# Interface edits in a minibinder against an Rha family transcriptional regulator

The target was an Rha family transcriptional regulator from Oscillospiraceae, possibly a single domain of it.

Target sequence: MYELKLTEHRGQIVADSRDVARAIGKEHRNLMRSISTYYKHLSQLKIERAKFFIPATYIDDQGKERPCYYLTHMGCDMVANKMTGERGTLFTAAYVTRFHEMEAELTKRRELRAEGKPQRRSLTDMIRDNPEANRWDYKLYTDLAYKAAFGKTAAQIRKERAPGSKRHAVDLLTADELTAYQKQENAVASLYAVGVDYEAMKAVLLTERTK

Starting binder: DPEPDWAEPHTVGDSILIILKYRGREYYAVVKPDGTVLLYDEDGNYVEFDEGDPDGVSDEELARRLPGVPVEDIRDVMRIVVRLAREYRRRLAQ

Predicted complex (target, then binder):
């Protein structure tokens, strides 16, 4: 799976249109045409286009300054919403995870300087409130977060650290391990909230953790 | 006198990036501080010209550089780009 590179541009997390084109298997010039169409529609609706796409340039292999775009999180959403099938699902899973990771890091920095920040909806709350969820979904998605953080399920952790105990796996984690688990649970929650199916989540979260 | 269907200038680093549509085709123009203009068509082909001397590029060179674009339209777009770059710079100076 292609890893989507994200950078910071004027305090905002963005993806370069060249990297997006590669991730979705599209020629860059064809993505540029699609973005031009989205620009027209946003202008007709009087929506601020910079919320989605930021005009930019890069220097090509011949030394020529050439146009591109930086896509915000909302820009990636718009591109993904115009895609169908497996490729659209994989792209959505890739960028949602990456944006969540970088936004969580920015949020963590702000929390070190501020108090009283409202909490996000938990994965448990979302599954409970989903009328189409079954009883296995909680275990399924929770175990995915444990696997992404530690390579092990909740049951494997309990068996290794407190065999015969009825303690929850979360109670057996160190503070550093709890932080790592919560990061992965937040990623799962974010993907769940936007409707990514379990197999796509698994592919994103378990395939490559190094960058 | 040609008028684009739609046009937007942007400051990008030291350059002006003009995004425009003219007679159904889309173009990007990068206007560099030294007066060099790189005019890109939808296919990523480009012609380079001097903002101060757009007529310095022959019709034959325009047709070669931007195949499939009528030379008359290329000339119109070049005029639009020069005009918009001048107007944009004036607004920034105020």
């Amino acid at each position: 799976m292609y890893e989507l590179k994200l950078t910071e541009h004027r305090g905002q997390i963005v993806a370069d249109s060249r990297d997006v084109a590669r991730a979705i298997g599209k020629e860059h010039r064809n993505l540029m045409r699609s973005i031009s169409t989205y620009y027209k529609h946003l202008s007709q609706l009087k929506i601020e286009r910079a919320k989605f796409f930021i005009p930019a340039t890069y220097i090509d292999d011949q030394g020529k300054e050439r146009p591109c775009y930086y896509l915000t999180h909302m820009g990636c959403d718009m591109v993904a919403n115009k895609m169908t099938g497996e490729r659209g699902t994989l792209f959505t899973a890739a960028y949602v995870t990456r944006f969540h990771e970088m936004e969580a890091e920015l949020t963590k920095r702000r929390e070190l300087r501020a108090e009283g920040k409202p909490q996000r909806r938990s994965l448990t709350d979302m599954i409970r409130d989903n009328p189409e969820a079954n009883r296995w979904d909680y275990k399924l998605y929770t175990d995915l977060a444990y696997k992404a953080a530690f390579g092990k399920t909740a049951a494997q952790i309990r068996k290794e650290r407190a065999p015969g105990s009825k303690r929850h796996a979360v109670d057996l984690l160190t503070a550093d391990e709890l932080t790592a688990y919560q990061k992965q649970e937040n990623a799962v929650a974010s993907l769940y909230a936007v409707g990514v199916d379990y197999e796509a989540m698994k592919a994103v979260l378990l395939t490559e953790r190094t960058k | 006198d040609p008028e684009p269907d739609w046009a937007e200038p942007h400051t990008v680093g030291d350059s002006i990036l003009i995004i425009l549509k003219y007679r159904g085709r889309e173009y990007y123009a990068v206007v560099k501080p030294d007066g060099t203009v790189l005019l890109y068509d939808e296919d990523g082909n480009y012609v380079e010209f001097d903002e101060g001397d757009p007529d310095g590029v022959s019709d034959e060179e325009l047709a070669r550089r931007l195949p499939g674009v009528p030379v008359e339209d290329i000339r119109d777009v070049m005029r639009i780009v020069v005009r918009l770059a001048r107007e944009y710079r004036r607004r920034l100076a105020q």

All structures and all effects on binding were computed by a predictive model, and none was measured.

## The binder's strands and adjoining loop

Y28W, on the binder's third strand, left predicted binding essentially unchanged, so the starting design remained the incumbent. Tyr28 had packed against target Met32, Pro67 and Tyr69 and hydrogen-bonded to Tyr69. Tryptophan kept Met32 and Pro67 but lost Tyr69, while binder Leu17 gained target Pro67 and binder Leu38 lost target Lys64. Another aromatic ring evidently served this largely nonpolar patch about as well.

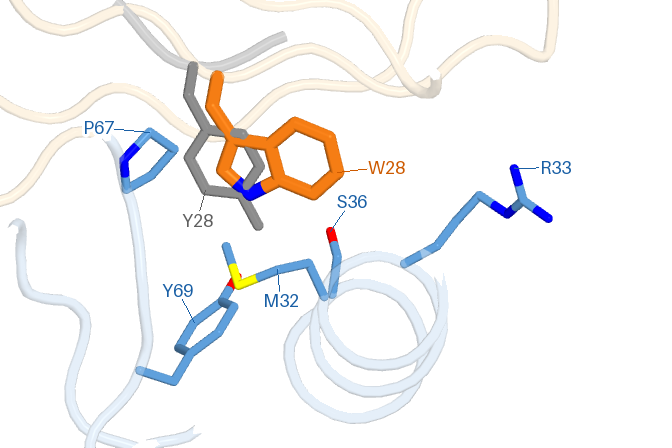
Y28W beside target Met32, Arg33, Ser36, Pro67 and Tyr69, with the old side chain gray, the new one orange and target residues blue, as in all close-ups. In every panel, a dashed line is a polar contact in that particular model; the description keeps to bonds found in a majority of the models.

The double mutant V12S/E26N greatly reduced predicted binding. On the binder's first strand, Val12 had rested against target Ala56 and Thr57, and on its third, Glu26 had hydrogen-bonded to target Ser36. The model could not place the mutant reliably. Serine offers less nonpolar surface than valine, and asparagine has less reach than glutamate, but the two effects could not be separated.

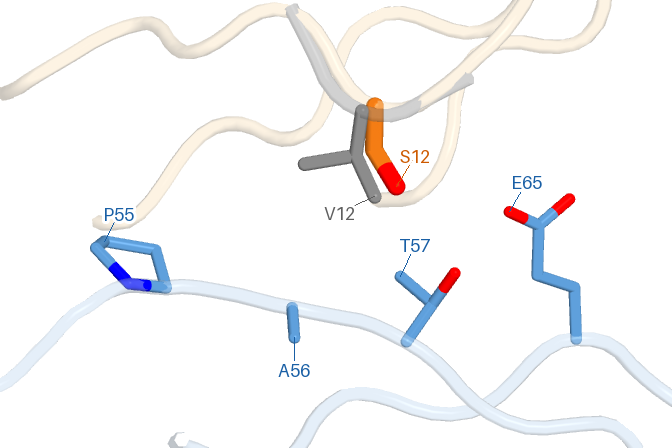
V12S near target Pro55, Ala56, Thr57 and Glu65, with the mutant overlaid on the incumbent's pose.

With E42Q, in a binder loop, predicted binding was reduced. Both glutamate and glutamine hydrogen-bonded through their backbone to target Arg33, so the contacts did not explain the result. Removing a negative charge near the arginine may have cost some longer-range attraction.

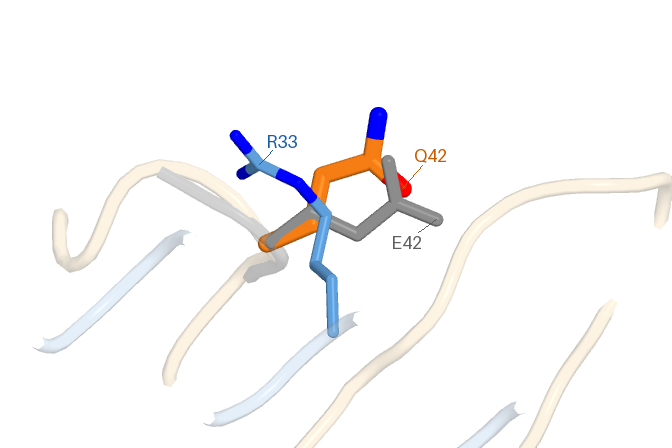
E42Q beside target Arg33.

Combining H10P with E26Q reduced predicted binding sharply. His10, on the binder's first strand, had lain against target Pro55, and binder Glu26 had bonded to target Ser36. No dependable binding mode emerged. Proline lacks a backbone amide hydrogen and can disrupt a strand, although the loss of charge at position 26 could also have contributed.

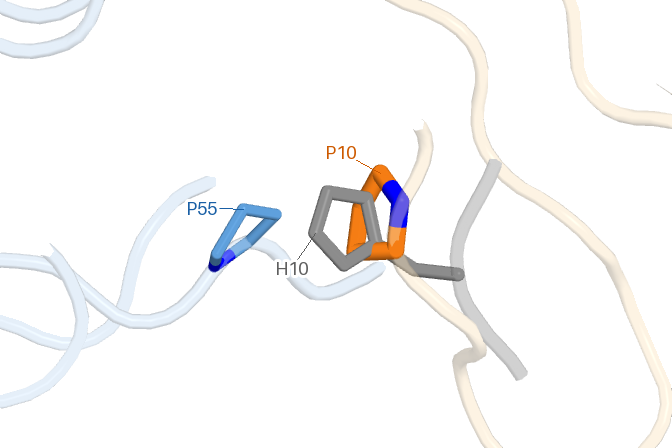
H10P beside target Pro55.

Y40R, on the binder's fourth strand, caused a large reduction in predicted binding. Tyr40 had hydrogen-bonded to the backbone of target Glu65 and packed against target Arg66 and Pro67. With arginine, the binder's placement became uncertain. A flexible, positive side chain was probably a poor substitute for a flat ring beside another arginine.

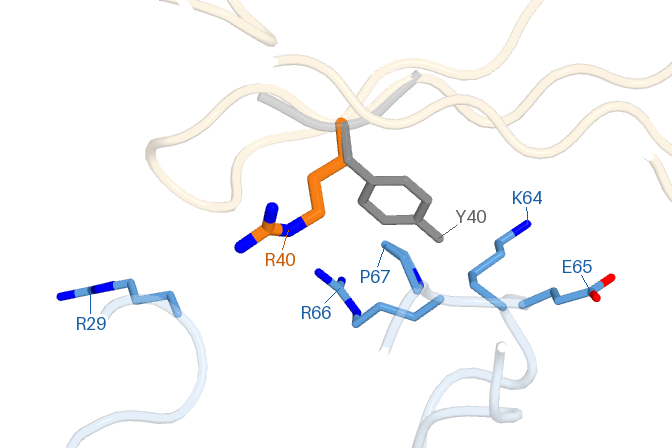
Y40R near target Arg29, Lys64, Glu65, Arg66 and Pro67, with the mutant overlaid on the incumbent's pose.

For the mutant E8R/Y28F, predicted binding was greatly reduced. Glu8, on the binder's first strand, had formed a salt bridge with target Arg49, whereas Arg8 found no stable partner. The binder moved to a different pose, with Phe28 against target Ala187, Leu191 and Val204 instead of Met32, Pro67 and Tyr69. Repulsion from Arg49 was a plausible cause, but the loss of the tyrosine hydroxyl was not tested separately.

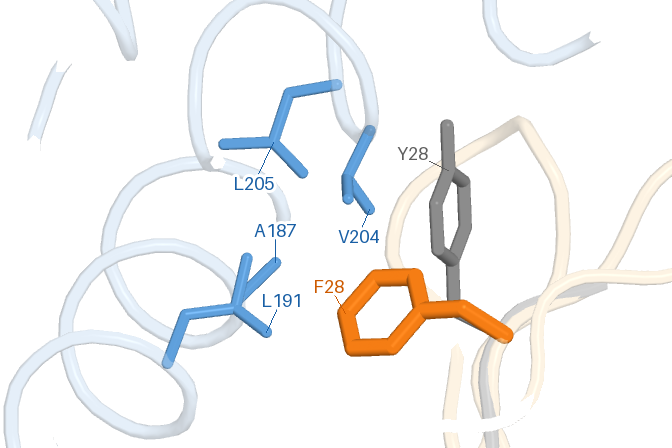
Y28F near target Ala187, Leu191, Val204 and Leu205, with the incumbent overlaid on the mutant's pose.

## Contacts with target Lys40, Pro55 and Lys64 to Pro67

K21E, on the binder's second strand, improved predicted binding, and this mutant became the incumbent. Lys21 had sat close to target Lys40, placing like charges together. Glutamate formed a salt bridge with that lysine, and binder Glu8 gained a hydrogen bond to target Tyr39. Turning a repulsion into an attraction most likely accounted for the gain.

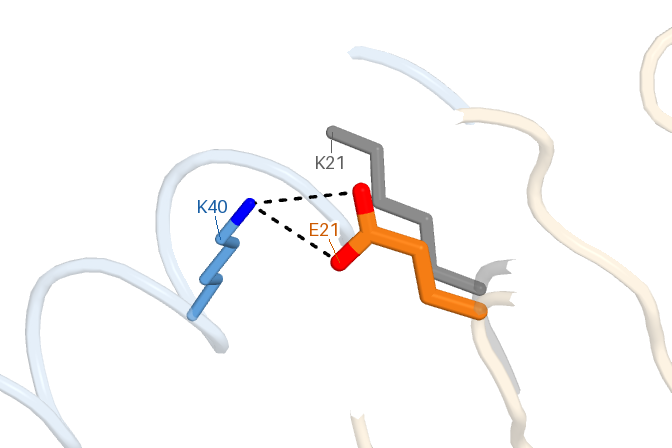
K21E beside target Lys40.

S15R together with Y40L gave much reduced predicted binding. Ser15, on the binder's second strand, had hydrogen-bonded to the side chain of target Glu65, and binder Tyr40 to its backbone. The mutant had no well-defined pose. Arginine could pair with a glutamate but is far bulkier than serine, and leucine lacks both the ring and the hydroxyl of tyrosine. Either edit could have been responsible.

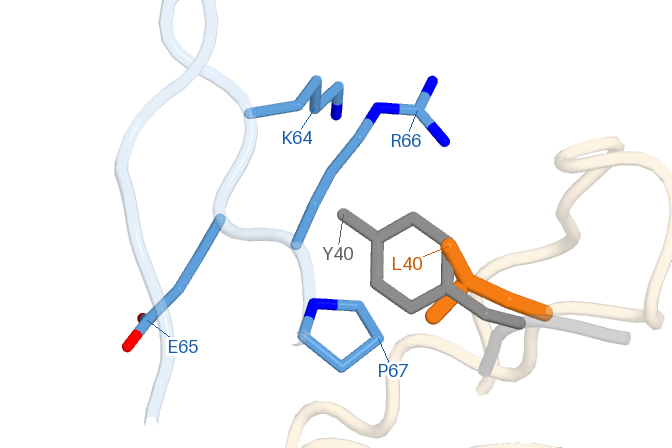
Y40L beside target Lys64, Glu65, Arg66 and Pro67.

The pair L17M and Y40F reduced predicted binding by a wide margin. Leu17, on the binder's second strand, had packed against target Pro55, and the model found no convincing placement for the mutant. Phenylalanine retained the ring of binder Tyr40 but not the hydroxyl needed to bond to the backbone of target Glu65. That hinted at a role for the hydroxyl, though the more flexible methionine could also have been at fault.

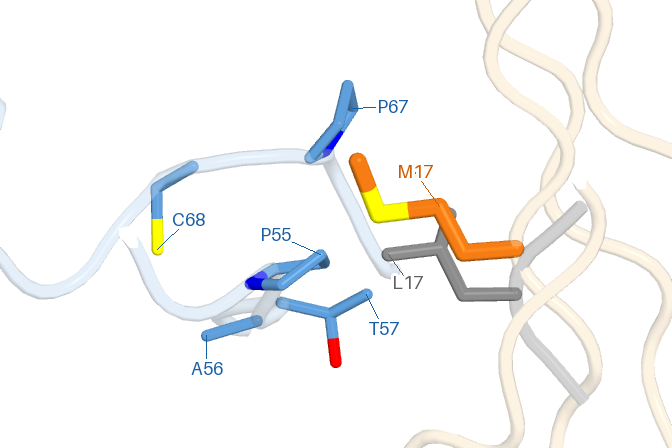
L17M beside target Pro55, Ala56, Thr57, Pro67 and Cys68.

After E48A, on the binder's fifth strand, predicted binding was reduced. Glu48 had formed a salt bridge with target Lys64, whereas the short, uncharged alanine made no persistent contact. Binder Leu38 also lost its packing against target Glu65, suggesting that the ion pair helped hold this part of the sheet against the target.

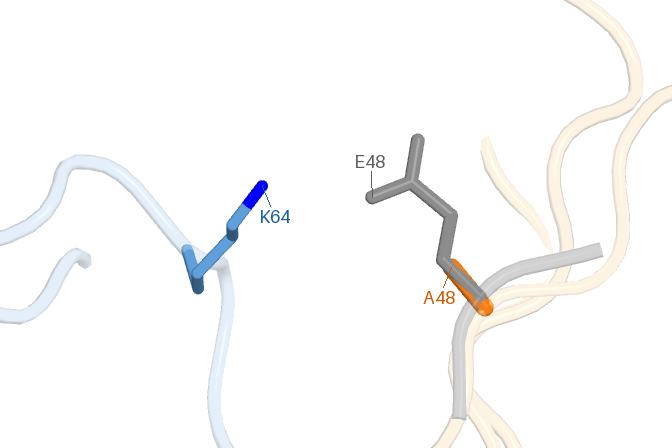
E48A beside target Lys64.

## Contacts around target Ser36, Tyr39 and Arg49

Y28W, now made in the incumbent carrying K21E, again left predicted binding about the same and was not kept. Here binder Tyr28 had packed against target Met32 and Pro67 and both packed against and bonded to Tyr69, with a further hydrogen bond to Ser36. Tryptophan lay against Met32, Ser36 and Pro67 without those bonds. Binder Glu42 gained packing on target Arg33, while binder Glu8 lost its bond to target Tyr39. Ring packing appeared to matter more than the hydroxyl at position 28.

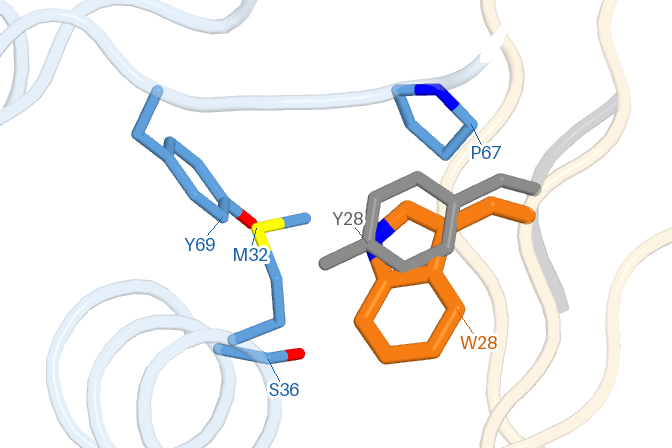
Y28W beside target Met32, Ser36, Pro67 and Tyr69.

When H10D was paired with E48D, predicted binding was strongly reduced. Binder His10 had packed against target Pro55, and binder Glu48 had paired with target Lys64. The mutant could not be positioned with confidence. Aspartate at position 10 replaced a ring with a charge beside a nonpolar residue, and at position 48 it kept the charge but shortened its reach. Their separate costs remained unknown.

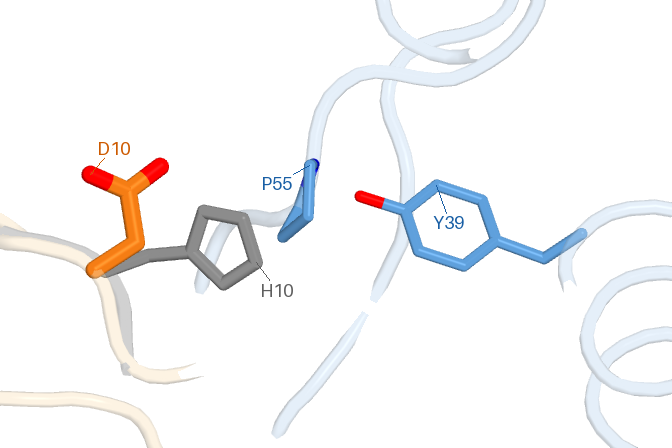
H10D near target Tyr39 and Pro55, with the mutant overlaid on the incumbent's pose.

E8T combined with Y28W reduced predicted binding. Binder Glu8 had engaged target Tyr39 by a hydrogen bond and target Arg49 by a salt bridge, but threonine only grazed them. Binder Trp28 packed against target Met32, Pro67 and Tyr69 without tyrosine's hydrogen bonds. Since Y28W alone had been neutral, weaker contact at position 8 was the likelier cause, at least in this combination.

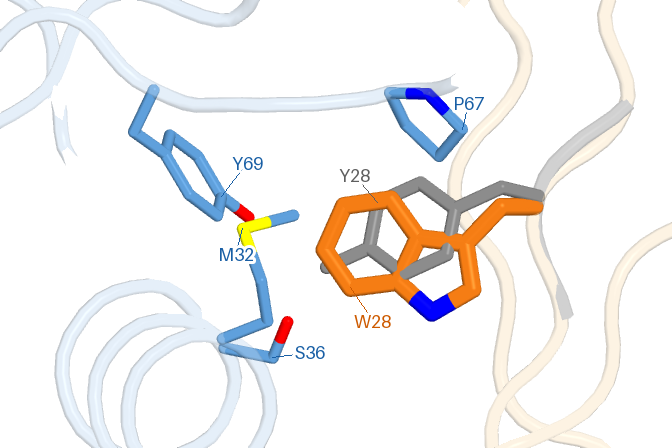
Y28W beside target Met32, Ser36, Pro67 and Tyr69.

The mutant E8D/E26W improved predicted binding and replaced the incumbent, with K21E retained. Binder Asp8 kept the salt bridge to target Arg49 but not the bond to Tyr39. Where binder Glu26 had hydrogen-bonded to target Ser36, tryptophan spread across the helical surface formed by Arg33, Ser36, Thr37 and Lys40. An indole ring suits such a surface because it can lie against the nonpolar stems of arginine and lysine.

Elsewhere, binder His10 gained packing on target Tyr39, and binder Tyr28 gave up target Tyr69 while bonding to the backbone of Met32. Binder Asp43 lost its salt bridge with target Arg33. The broad tryptophan contact was a plausible source of the gain, but neither edit was tested alone.

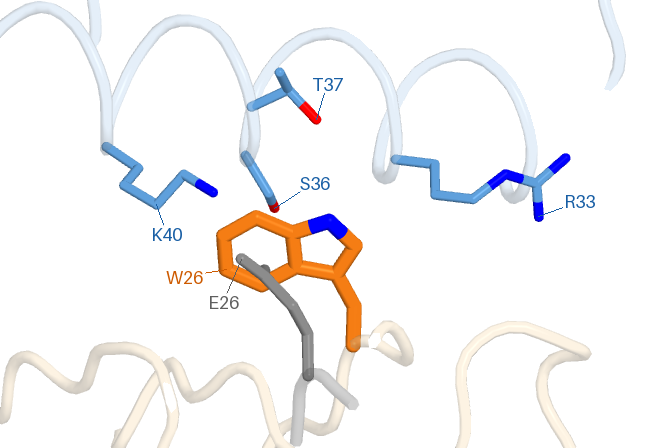
E26W beside target Arg33, Ser36, Thr37 and Lys40.

Y28L led to reduced predicted binding. Binder Tyr28 had packed against target Met32 and Pro67 and hydrogen-bonded to Ser36 and the Met32 backbone, whereas leucine reached only Pro67. New packing by binder Leu17 and Val30 on target Pro67, and by binder Ile19 on target Tyr39, did not compensate, and binder Tyr40 lost its packing on target Glu65. Given the earlier tolerance of tryptophan, this site seemed to favor a large aromatic side chain.

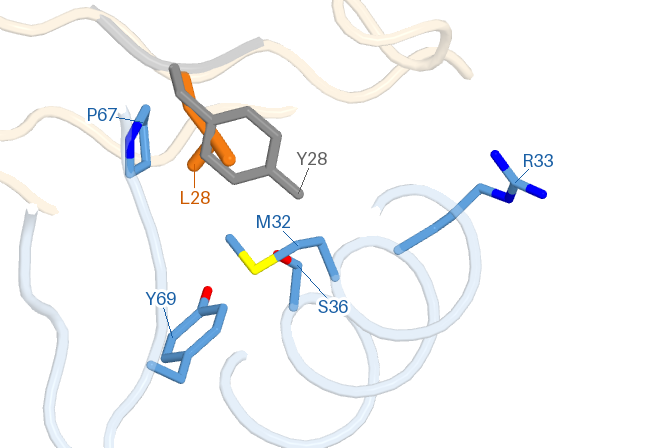
Y28L beside target Met32, Arg33, Ser36, Pro67 and Tyr69.

H10Y made no appreciable difference to predicted binding and was not carried forward. Binder His10 had packed against target Tyr39 and Pro55 and hydrogen-bonded to Tyr39. Tyrosine kept only Pro55, but binder Asp8 took over the bond and packing with target Tyr39, and binder Leu17 reached target Pro67. These shifts may have offset the loss.

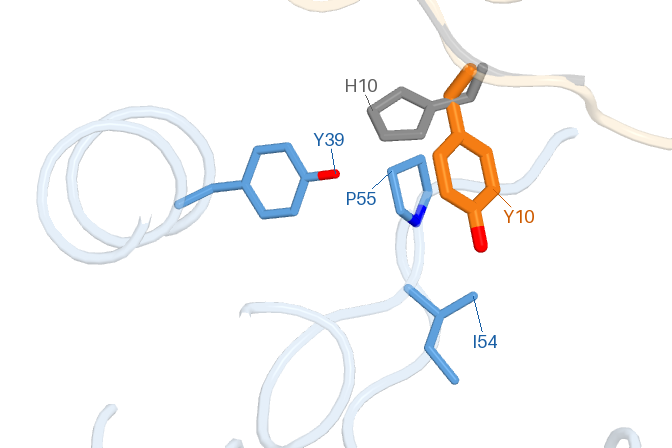
H10Y beside target Tyr39, Ile54 and Pro55.

Under D8T, predicted binding was effectively unchanged, and the incumbent stood. The salt bridge from binder Asp8 to target Arg49 gave way to a hydrogen bond, and threonine also packed against target Tyr39. Unlike the threonine in E8T/Y28W, it engaged both residues properly, which suggested that the need for a charge here depended on the surrounding interface.

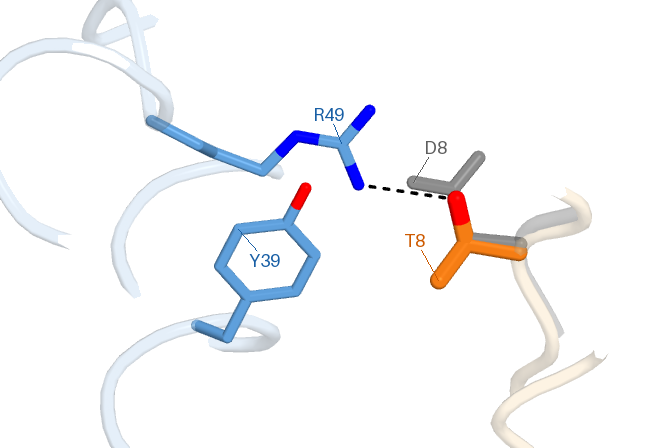
D8T beside target Tyr39 and Arg49.

D8T with G44A likewise left predicted binding about level, and neither edit was kept. Binder Thr8 again replaced the salt bridge with a hydrogen bond to target Arg49 and packing on Tyr39. On the binder's fifth strand, Ala44 preserved the backbone hydrogen bond that glycine had made to target Arg66. As D8T alone had been neutral, the added methyl group appeared to be tolerated.

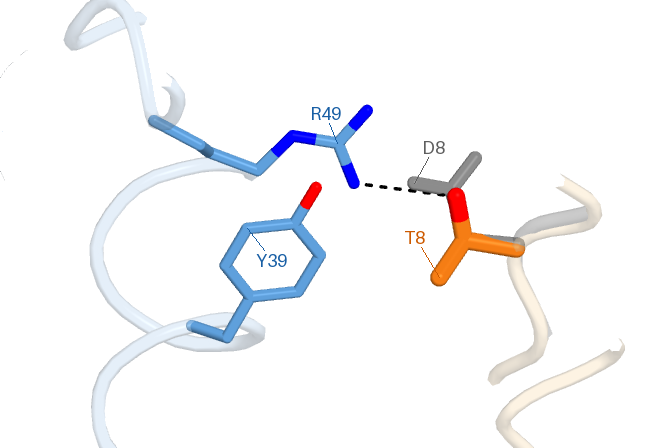
D8T beside target Tyr39 and Arg49 in the D8T/G44A mutant.

## The resulting interface

The best design carried E8D, K21E and E26W. Its predicted binding was greatly improved over the start, and its interface was modelled with confidence.

Final binder: DPEPDWADPHTVGDSILIILEYRGRWYYAVVKPDGTVLLYDEDGNYVEFDEGDPDGVSDEELARRLPGVPVEDIRDVMRIVVRLAREYRRRLAQ

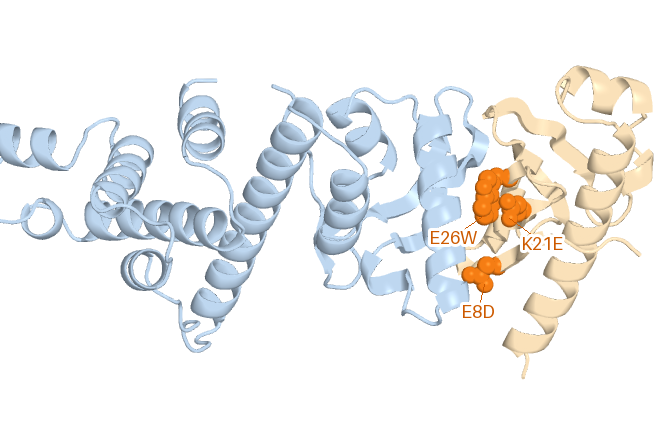
The whole final complex, with the target pale blue, the binder pale orange and side chains that differ from the start shown as orange spheres.

The predictions favored aromatic side chains at the heart of the interface. Binder position 40 did best as tyrosine, bonding to the backbone of target Glu65 and packing along Glu65 to Pro67. Position 28 accepted tyrosine or tryptophan against target Met32 and Pro67. Tryptophan at position 26, introduced together with Asp8, covered the target helix from Arg33 to Lys40. Around target Pro55 to Thr57, the best design retained binder Val12, Leu17 and Ile19, along with a ring at position 10, where tyrosine matched histidine.

The target's basic residues favored acidic partners: binder Glu21 for target Lys40, binder Glu48 for target Lys64 and binder Glu42 near target Arg33. Opposite target Arg49, position 8 accommodated glutamate or aspartate, and threonine when Trp26 was present.

The predictions argued against lysine at binder position 21, arginine at 40, leucine at 28 and removal of the charge at 42 or 48. Arginine at 8, proline or aspartate at 10, and leucine or phenylalanine at 40 also appeared best avoided, although each was seen only alongside another edit.